# A nanobody against ribosomal protein uL23

Target, large ribosomal subunit protein uL23 from Polaromonas sp.: MSAVNSKTKFDEGRLMQVLVAPIVSEKATMIADKTNAVTFKVLQDATKFEIKAAVQLMFKVDVQSVAVLNIKGKTKRFGKSVGRRDNIRKAYVTLKPGQELNLGGESA

Starting nanobody: QVQLVETGGGSVQAGDSLTLSCAASERLSNLLVLGWYRQVPGKEREPVAALYIRVDKTNYADSVEGRFTISRDNAKNTMYLRMSSLKPEDTAVYYCAAVKLTSSLYLNLYWGQGTQVTVSS

Here is the predicted structure of the unmutated complex.
Amino acid sequence: MSAVNSKTKFDEGRLMQVLVAPIVSEKATMIADKTNAVTFKVLQDATKFEIKAAVQLMFKVDVQSVAVLNIKGKTKRFGKSVGRRDNIRKAYVTLKPGQELNLGGESA
Amino acid sequence: QVQLVETGGGSVQAGDSLTLSCAASERLSNLLVLGWYRQVPGKEREPVAALYIRVDKTNYADSVEGRFTISRDNAKNTMYLRMSSLKPEDTAVYYCAAVKLTSSLYLNLYWGQGTQVTVSS
């Protein structure tokens, strides 16, 4: 389209809604994921690109990558289908190395 | 290492108000997200309210929106959850949480130890 991919630029209002809440991921019993990496519950229709942009906007950090996972969080136990699914979409965010810590220009 | 300590839990009656406090071991401006979560036995810990510091945006769970308010006092390194119009289904252990940027490749999440809130009808 245009030389500037402005169509892929997201509205800030949308981006501020993408990150619904931080959530804990403490099932580190299997993989040696030694980081206390926070995961985010995100909107069901959020793309990796939107999630990356939202994190960079809301936290002012540089993001290296985003991984997403859809989790079935609902109860189809009764054998009834109501024609909708209440999946949880989680995002795992890896920052670029060398982020400046927000310590206010640091002395130590 | 962010240490978080909740206070203010207790037993109240339906319709009452209660304010929880969470004292942090460092300046709140060093943190990226402040949050309140709650957990009922047998269920996963669920988010209740979050405050994204850098953009000063609050998010609330649908079940508490209009009734609960997250706020902070930077001078005291303390955040609050004011809970109004409490219902028995608000009964849970409430946790404060914070997200901090560290020198790792990830954002880190820190938790308080929790405070019980019990709402009787």
């Amino acid at each position: 389209m245009s030389a500037v991919n402005s169509k892929t630029k997201f509205d800030e209002g949308r981006l501020m809604q993408v990150l619904v809440a931080p959530i804990v991921s403490e099932k580190a019993t299997m993989i040696a994921d030694k980081t206390n990496a926070v995961t985010f519950k995100v909107l069901q229709d959020a793309t990796k690109f939107e999630i990356k942009a939202a994190v960079q906007l809301m936290f002012k950090v540089d993001v290296q990558s985003v991984a997403v996972l859809n989790i079935k969080g609902k109860t189809k136990r009764f054998g009834k289908s109501v024609g909708r699914r209440d999946n949880i979409r989680k995002a795992y965010v890896t920052l670029k190395p060398g982020q400046e810590l927000n310590l206010g220009g640091e002395s130590a | 290492q962010v240490q978080l300590v909740e206070t203010g839990g207790g037993s109240v009656q339906a319709g009452d108000s209660l304010t929880l406090s969470c004292a942090a071991s460092e300046r709140l401006s060093n943190l990226l997200v402040l949050g309140w979560y709650r957990q009922v036995p047998g269920k996963e810990r669920e988010p209740v309210a979050a405050l994204y510091i850098r953009v000063d945006k609050t998010n609330y769970a649908d079940s508490v929106e209009g009734r609960f308010t997250i706020s902070r006092d930077n001078a005291k390194n303390t955040m609050y959850l004011r809970m109004s119009s409490l219902k028995p289904e608000d009964t849970a252990v409430y946790y404060c949480a914070a997200v901090k940027l560290t020198s790792s490749l990830y954002l880190n999440l820190y938790w308080g130890q929790g405070t019980q809130v019990t709402v009787s009808s």

The site is largely hydrophobic. The binder's CDR3 lies across target Val24 and the strand residues Val38, Phe40 and Leu95. CDR1 and CDR2 meet target Phe59 on a helix, while CDR2 and framework Tyr37 hydrogen-bond to the target backbone between Leu19 and Pro22.

All structures and binding changes here are computed, not measured. Each design is compared with the template, the best design up to that point. Residues are numbered sequentially along each chain, not by an antibody scheme, and belong to the binder unless marked as the target's.

## CDR3 and its CDR2 neighbours

The first design is p.Tyr106Ser + p.Leu109Ile. Tyr106 has no steady target contact, while Leu109 rests on target Val24 and Val38. Per the model, the pair probably impairs recognition severely, and no reliable pose emerges. Isoleucine branches closer to the backbone than leucine and may fit these valines poorly, though the loss of tyrosine could also matter.

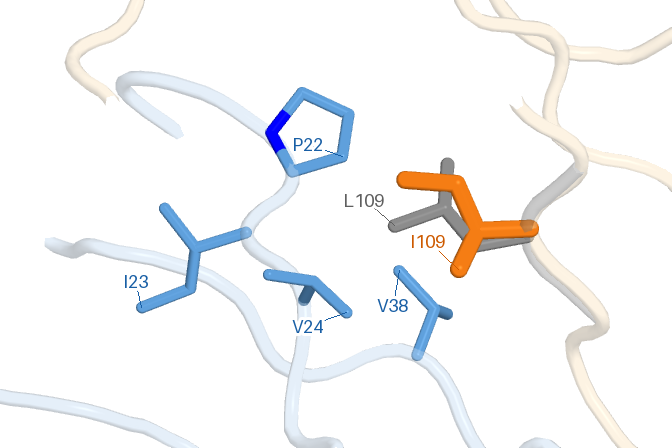
The p.Leu109Ile swap is overlaid on the template pose near target Val24 and Val38, with the old side chain gray, the new one orange and target residues blue. Only one of the repeated predictions is pictured each time, with dashes for its possible hydrogen bonds; the text follows the consensus of the predictions, so the two can differ.

In p.Asn59Tyr + p.Leu101Trp + p.Thr102His, the outgoing Asn59 hydrogen-bonds to the backbone of target Leu19 and Val20. Binder Leu101 packs against target Leu101, which Thr102 grazes. From what the model says, these swaps likely diminish binding greatly. The complex cannot be placed with confidence. Tyrosine may be unable to reproduce the compact amide's hydrogen bonds, and all three new rings demand room.

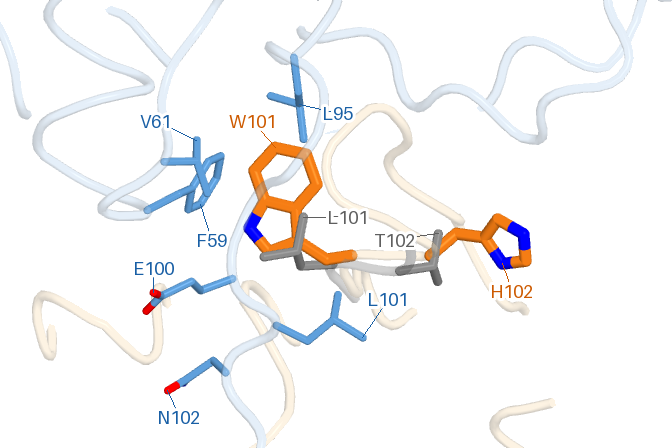
The p.Leu101Trp and p.Thr102His swaps are overlaid on the template pose near target Phe59, Leu95 and Leu101.

Next comes p.Lys57Gly + p.Leu109Val, replacing residues that touch target Met16 and the two target valines, respectively. This binder is predicted to bind much more weakly than the template, with no dependable pose. Both swaps shorten a packing side chain, so lost nonpolar contact is a plausible cause.

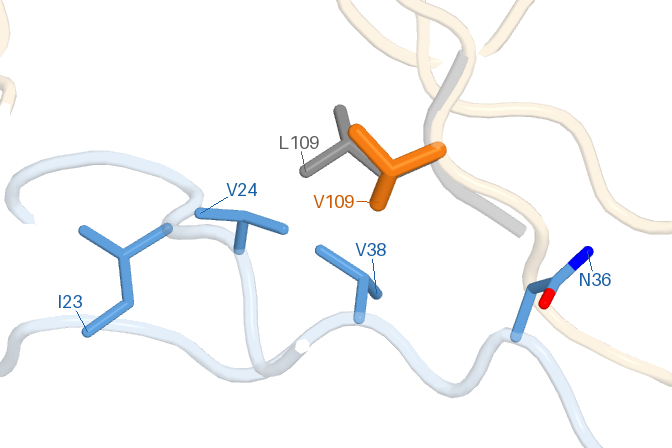
The p.Leu109Val swap is overlaid on the template pose beside target Val24 and Val38.

In p.Arg54Thr + p.Leu107Ile, the original arginine lies against target Phe59 and hydrogen-bonds to its backbone, while Leu107 touches target Val38, Phe40 and Leu95. Per the model, recognition probably suffers badly, and the binder's placement is uncertain. Threonine lacks arginine's reach, and isoleucine reshapes a hydrophobic contact; either could be responsible.

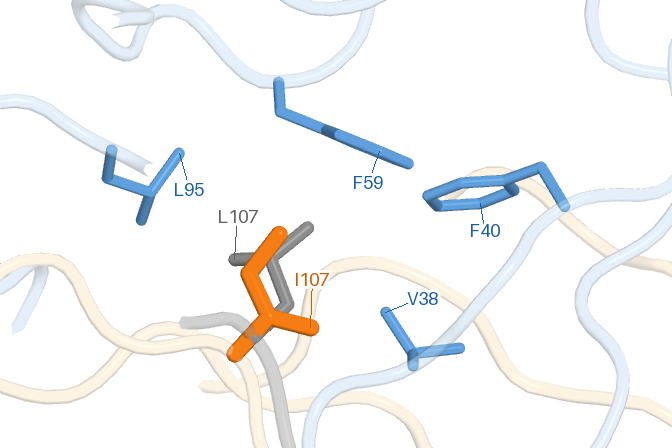
The p.Leu107Ile swap is overlaid on the template pose among target Val38, Phe40, Phe59 and Leu95.

The design p.Tyr106Ile + p.Leu107Tyr changes the uncommitted Tyr106 and the same leucine on the target's strands. From what the model says, binding likely falls sharply. Again no trustworthy complex forms. Taken with the isoleucine variant, this suggests that position 107 suits leucine's particular shape, although neither swap there is tested alone.

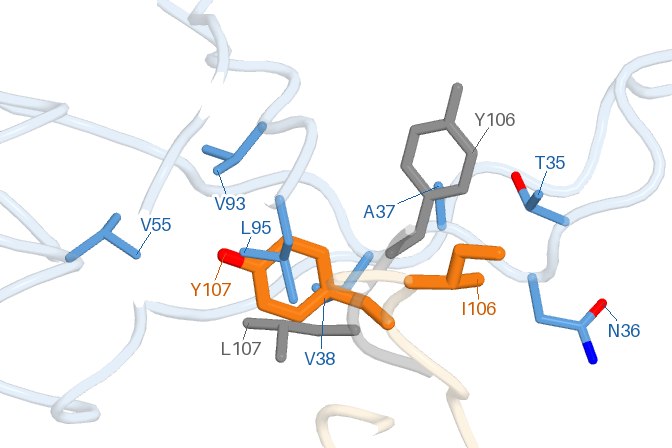
The p.Leu107Tyr and p.Tyr106Ile swaps are overlaid on the template pose near target Asn36, Val38 and Leu95.

## The patch around target Phe59

In p.Val33Ser + p.Tyr52Arg, the valine being replaced touches target Pro22 and Phe59. Tyr52 packs against target Leu19, Met58 and Phe59 and hydrogen-bonds to the backbone of that leucine. This binder is expected to bind far more weakly than the template, and its pose is unresolved. A hydroxyl and a charge are probably poor replacements on so greasy a surface.

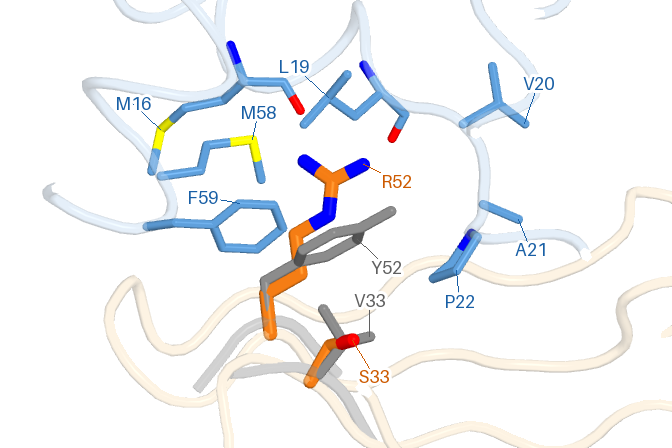
The p.Tyr52Arg and p.Val33Ser swaps are overlaid on the template pose near target Leu19, Pro22, Met58 and Phe59.

The design p.Leu32Ile + p.Tyr52Lys changes that tyrosine again, together with a leucine resting on target Phe59. Per the model, it probably impairs recognition heavily, leaving no credible pose. Like arginine, lysine substitutes a flexible, charged chain for a flat ring, which may explain both results. The starting nanobody remains the template.

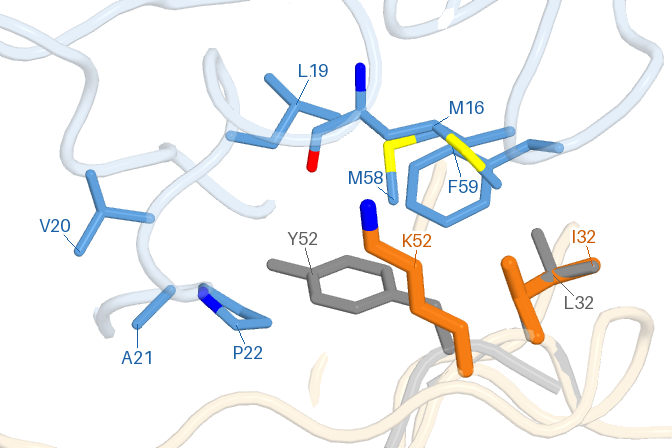
The p.Tyr52Lys and p.Leu32Ile swaps are overlaid on the template pose near target Leu19, Met58 and Phe59.

## The rim of the interface

In p.Ser29Phe + p.Leu105Gly, the original serine has no steady partner, and Leu105 packs against target Pro97. From what the model says, the pair likely enhances binding. The pose shifts: Phe29 brushes target Leu103 and Glu106, and Gly105 grazes target Leu95. Arg54 gains contact with target Leu101, and binder Leu101 with target Gln99. The ring may offer the target's C-terminal tail a hydrophobic partner, or glycine may let CDR3 settle differently. This design becomes the template.

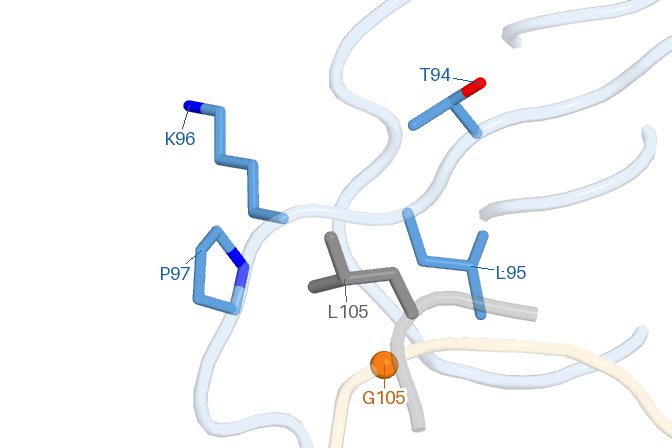
The p.Leu105Gly swap is shown beside target Leu95 and Pro97.

The design p.Phe29Ser + p.Val99Ile + p.Tyr106Arg removes that lightly touching ring. It also replaces Val99, which contacts target Pro22 and Val38, and Tyr106, now grazing target Lys34. This binder is predicted to bind more weakly than the template. In the shifted pose, Arg106 hydrogen-bonds to the backbone of target Ala32 and touches target Asn36. However, Ser29 has no steady contact, Ile99 keeps only the proline, and Tyr37 stops packing on it. The new hydrogen bond apparently cannot repay the lost packing.

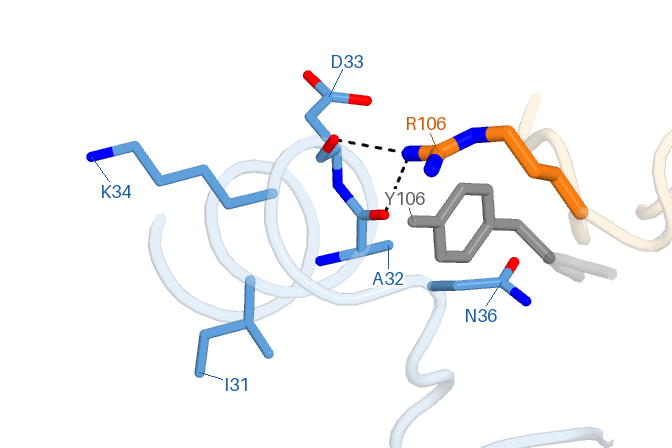
The p.Tyr106Arg swap is shown near target Ala32, Lys34 and Asn36.

In p.Ala50Pro + p.Ile53Val + p.Lys100Ala, only Ala50 starts with a steady partner, target Ala21. Per the model, the trio probably enhances recognition greatly. Pro50 keeps that contact, while Val53 and Ala100 make none that lasts. As the pose moves, Tyr37 gains target Val24 and Tyr52 gains target Phe40, but several other contacts lapse and Lys43 approaches the like-charged target Arg85. These contacts do not explain so large a gain, which may come from changes in loop shape. All three swaps enter the template.

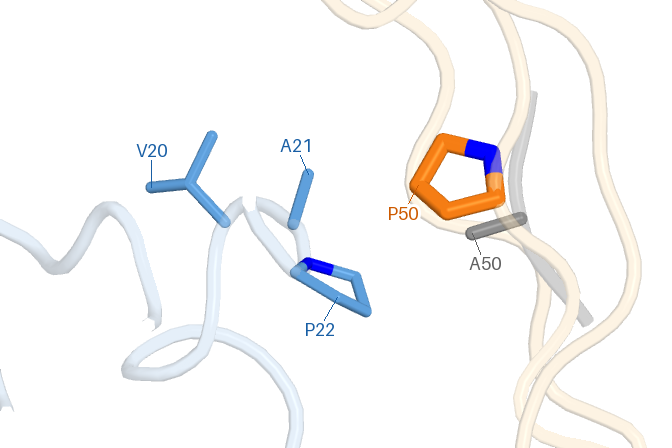
The p.Ala50Pro swap is shown against target Val20, Ala21 and Pro22.

Next is p.Leu32Tyr + p.Ser104Arg. Leu32 touches target Phe59, and Ser104 skims target Gly98 and Leu101. From what the model says, the pair likely enhances binding. Tyr32 spans target Phe59, Val61 and Leu95, whereas Arg104 finds no steady partner. The pose adjusts so that Phe29 packs against target Leu101 and Leu103, and Asn30 hydrogen-bonds to the backbone of target Glu100. Lys43 leaves the target arginine, though Tyr52 loses target Phe40. The ring plausibly covers hydrophobic surface that leucine and isoleucine cannot, but its share of the gain is not isolated. Both swaps carry forward.

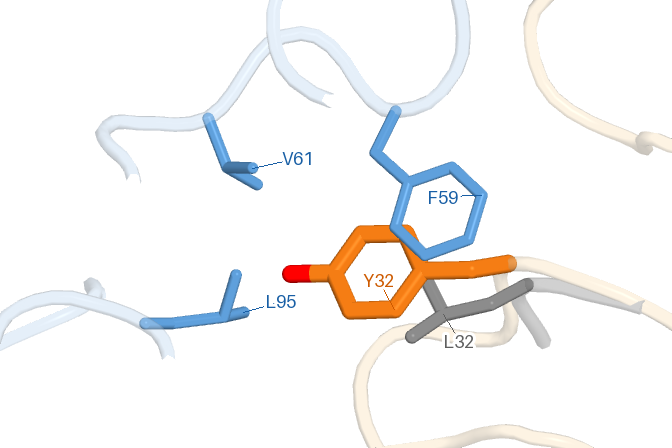
The p.Leu32Tyr swap is shown with target Phe59, Val61 and Leu95.

## The loops and the target's tail

The design p.Phe29Ser + p.Leu34Met replaces the ring on target Leu101 and Leu103 and a leucine touching target Ala108. This binder is expected to bind much more weakly than the template. Neither new residue holds a contact in the altered pose, and Asn30 loses its hydrogen bonds to the backbone of target Glu100 and Asn102. Hydrophobic packing probably helps hold the tail where those bonds can form.

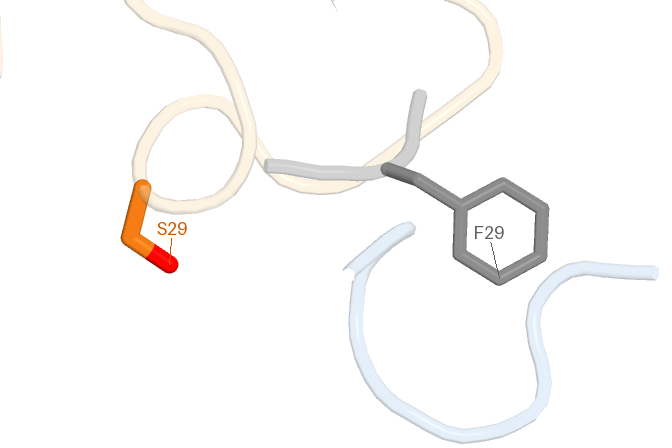
The p.Phe29Ser swap is shown with the template laid onto the new pose and no target residue near enough to draw.

In p.Leu28Tyr + p.Asn30Asp, the outgoing leucine grazes target Glu106. Asn30 makes the two backbone bonds just described and touches target Leu101. Per the model, recognition is probably much impaired. The binder shifts, neither newcomer has a steady contact, and Phe29 loses target Leu101. Aspartate lacks asparagine's side-chain hydrogen-bond donor and brings a negative charge toward an acidic tail, either of which could disfavor it.

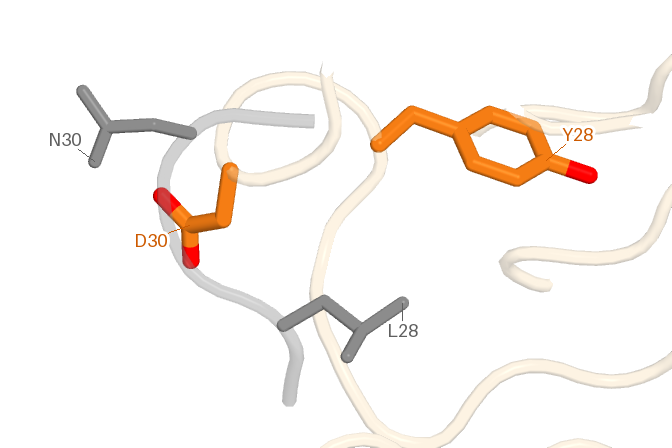
The p.Asn30Asp and p.Leu28Tyr swaps are shown with the template laid onto the new pose and no target residue within drawing range.

The design p.Leu101Ser + p.Leu109Trp returns to CDR3. Binder Leu101 now contacts target Gln99 and Leu101, and Leu109 contacts target Val24 and Ala28. From what the model says, binding likely drops steeply, and no convincing pose remains. Both positions have now fared poorly with smaller and larger residues, suggesting a need for leucine's size and shape, though companion swaps cloud each case.

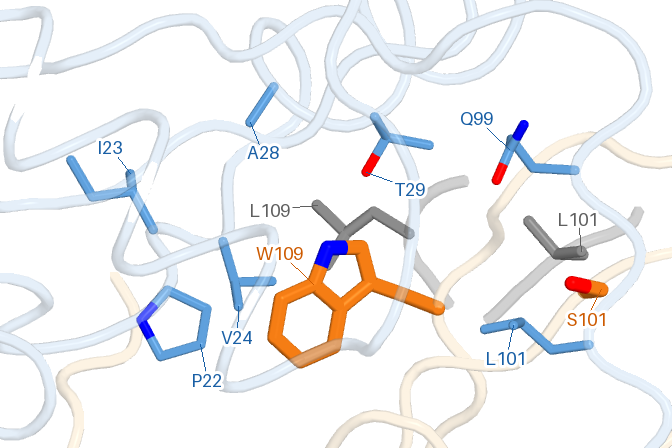
The p.Leu109Trp and p.Leu101Ser swaps are shown near target Val24, Ala28, Gln99 and Leu101.

In p.Phe29Ser + p.Thr58Pro + p.Asn108Tyr, the starting residues are the ring on the tail's leucines, a threonine without steady contact, and an asparagine hydrogen-bonded to target Asp33. This binder is predicted to bind far more weakly than the template. After a change of pose, Ser29 only brushes target Leu103, and Pro58 and Tyr108 have no stable partners. Leu107 gains target Phe59, but Asn30 loses its tail bonds and Arg45 its bond to the backbone of target Val24. Losses at both the tail and the helix probably contribute.

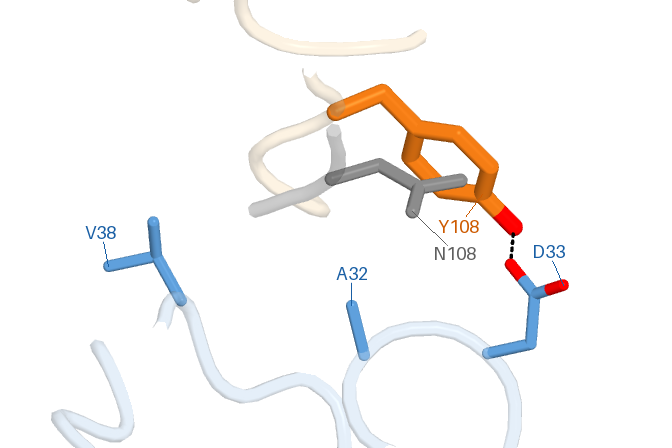
The p.Asn108Tyr swap is shown near target Ala32, Asp33 and Val38.

The design p.Leu31Phe + p.Val53Ile changes a leucine resting on target Glu106 and a valine with no steady contact. Per the model, it probably impairs recognition. Neither new residue engages the target. The shifted pose adds some packing, including Leu109 on target Val38, but Phe29 loses both tail leucines and Asn30 its bond to target Glu100. The bulkier ring may displace the tail, or isoleucine may act indirectly.

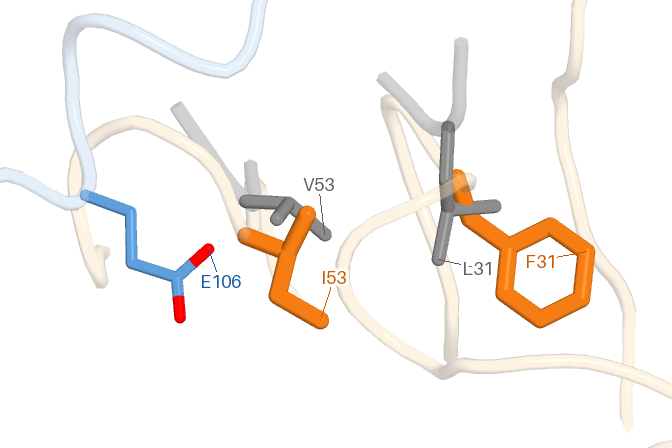
The p.Leu31Phe and p.Val53Ile swaps are shown with target Glu106.

In p.Leu28Phe + p.Phe29Met + p.Arg54Lys, the old residues respectively graze target Glu106, pack on the tail's leucines, and both touch and hydrogen-bond to target Phe59. From what the model says, binding likely diminishes greatly. The pose moves, leaving Phe28 unengaged and Met29 just touching target Gly104, while Asn30 loses its tail contacts. Lys54 still packs on target Phe59 but lacks the hydrogen bond. Methionine apparently cannot stand in for the ring, nor lysine fully for arginine.

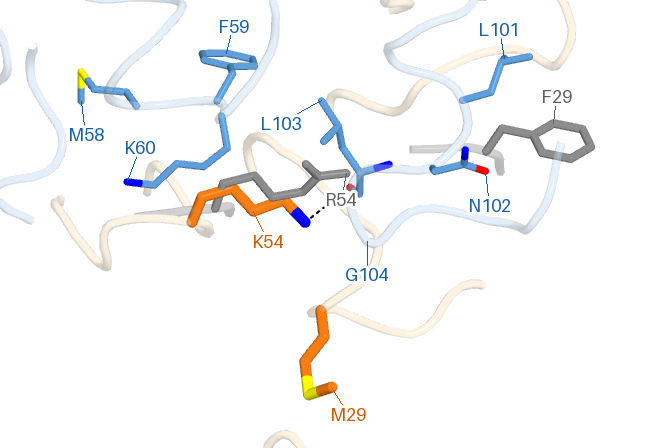
The p.Arg54Lys and p.Phe29Met swaps are shown near target Phe59, Leu101, Leu103 and Gly104.

## The whole interface

The best design overall carries p.Ser29Phe + p.Leu32Tyr + p.Ala50Pro + p.Ile53Val + p.Lys100Ala + p.Ser104Arg + p.Leu105Gly. It has a confidently modelled interface and is predicted to bind far better than the starting nanobody.

Its sequence: QVQLVETGGGSVQAGDSLTLSCAASERLFNLYVLGWYRQVPGKEREPVAPLYVRVDKTNYADSVEGRFTISRDNAKNTMYLRMSSLKPEDTAVYYCAAVALTSRGYLNLYWGQGTQVTVSS

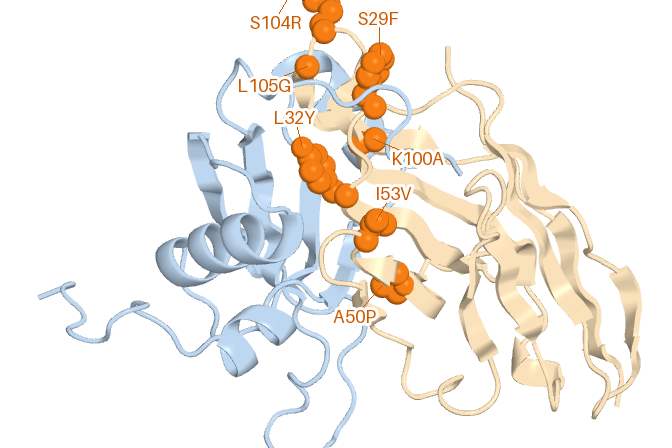
The whole final complex is shown with the target pale blue, the binder pale orange and the side chains that differ from the start as orange spheres.

The predictions favor a broad hydrophobic face secured by hydrogen bonds to the target backbone. Aromatic rings suit positions 32 and 52, around target Phe59, and position 29, against the tail's leucines. Valines at 33 and 99 cover target Pro22, and leucines are preferred at 101, 107 and 109. Asn30, Tyr37, Arg45, Tyr52, Arg54, Lys57 and Asn59 bond to the backbone, while Asn108 pairs with target Asp33. Pro50 and Gly105 belong to the favored combination, though no swap is tested alone.

The predictions disfavor designs that put a charge at 52, an acid at 30, serine or methionine at 29, or a shorter side chain at 54. They also disfavor those that add rings at 28 or 31 or reshape the leucines at 101, 107 and 109, even conservatively.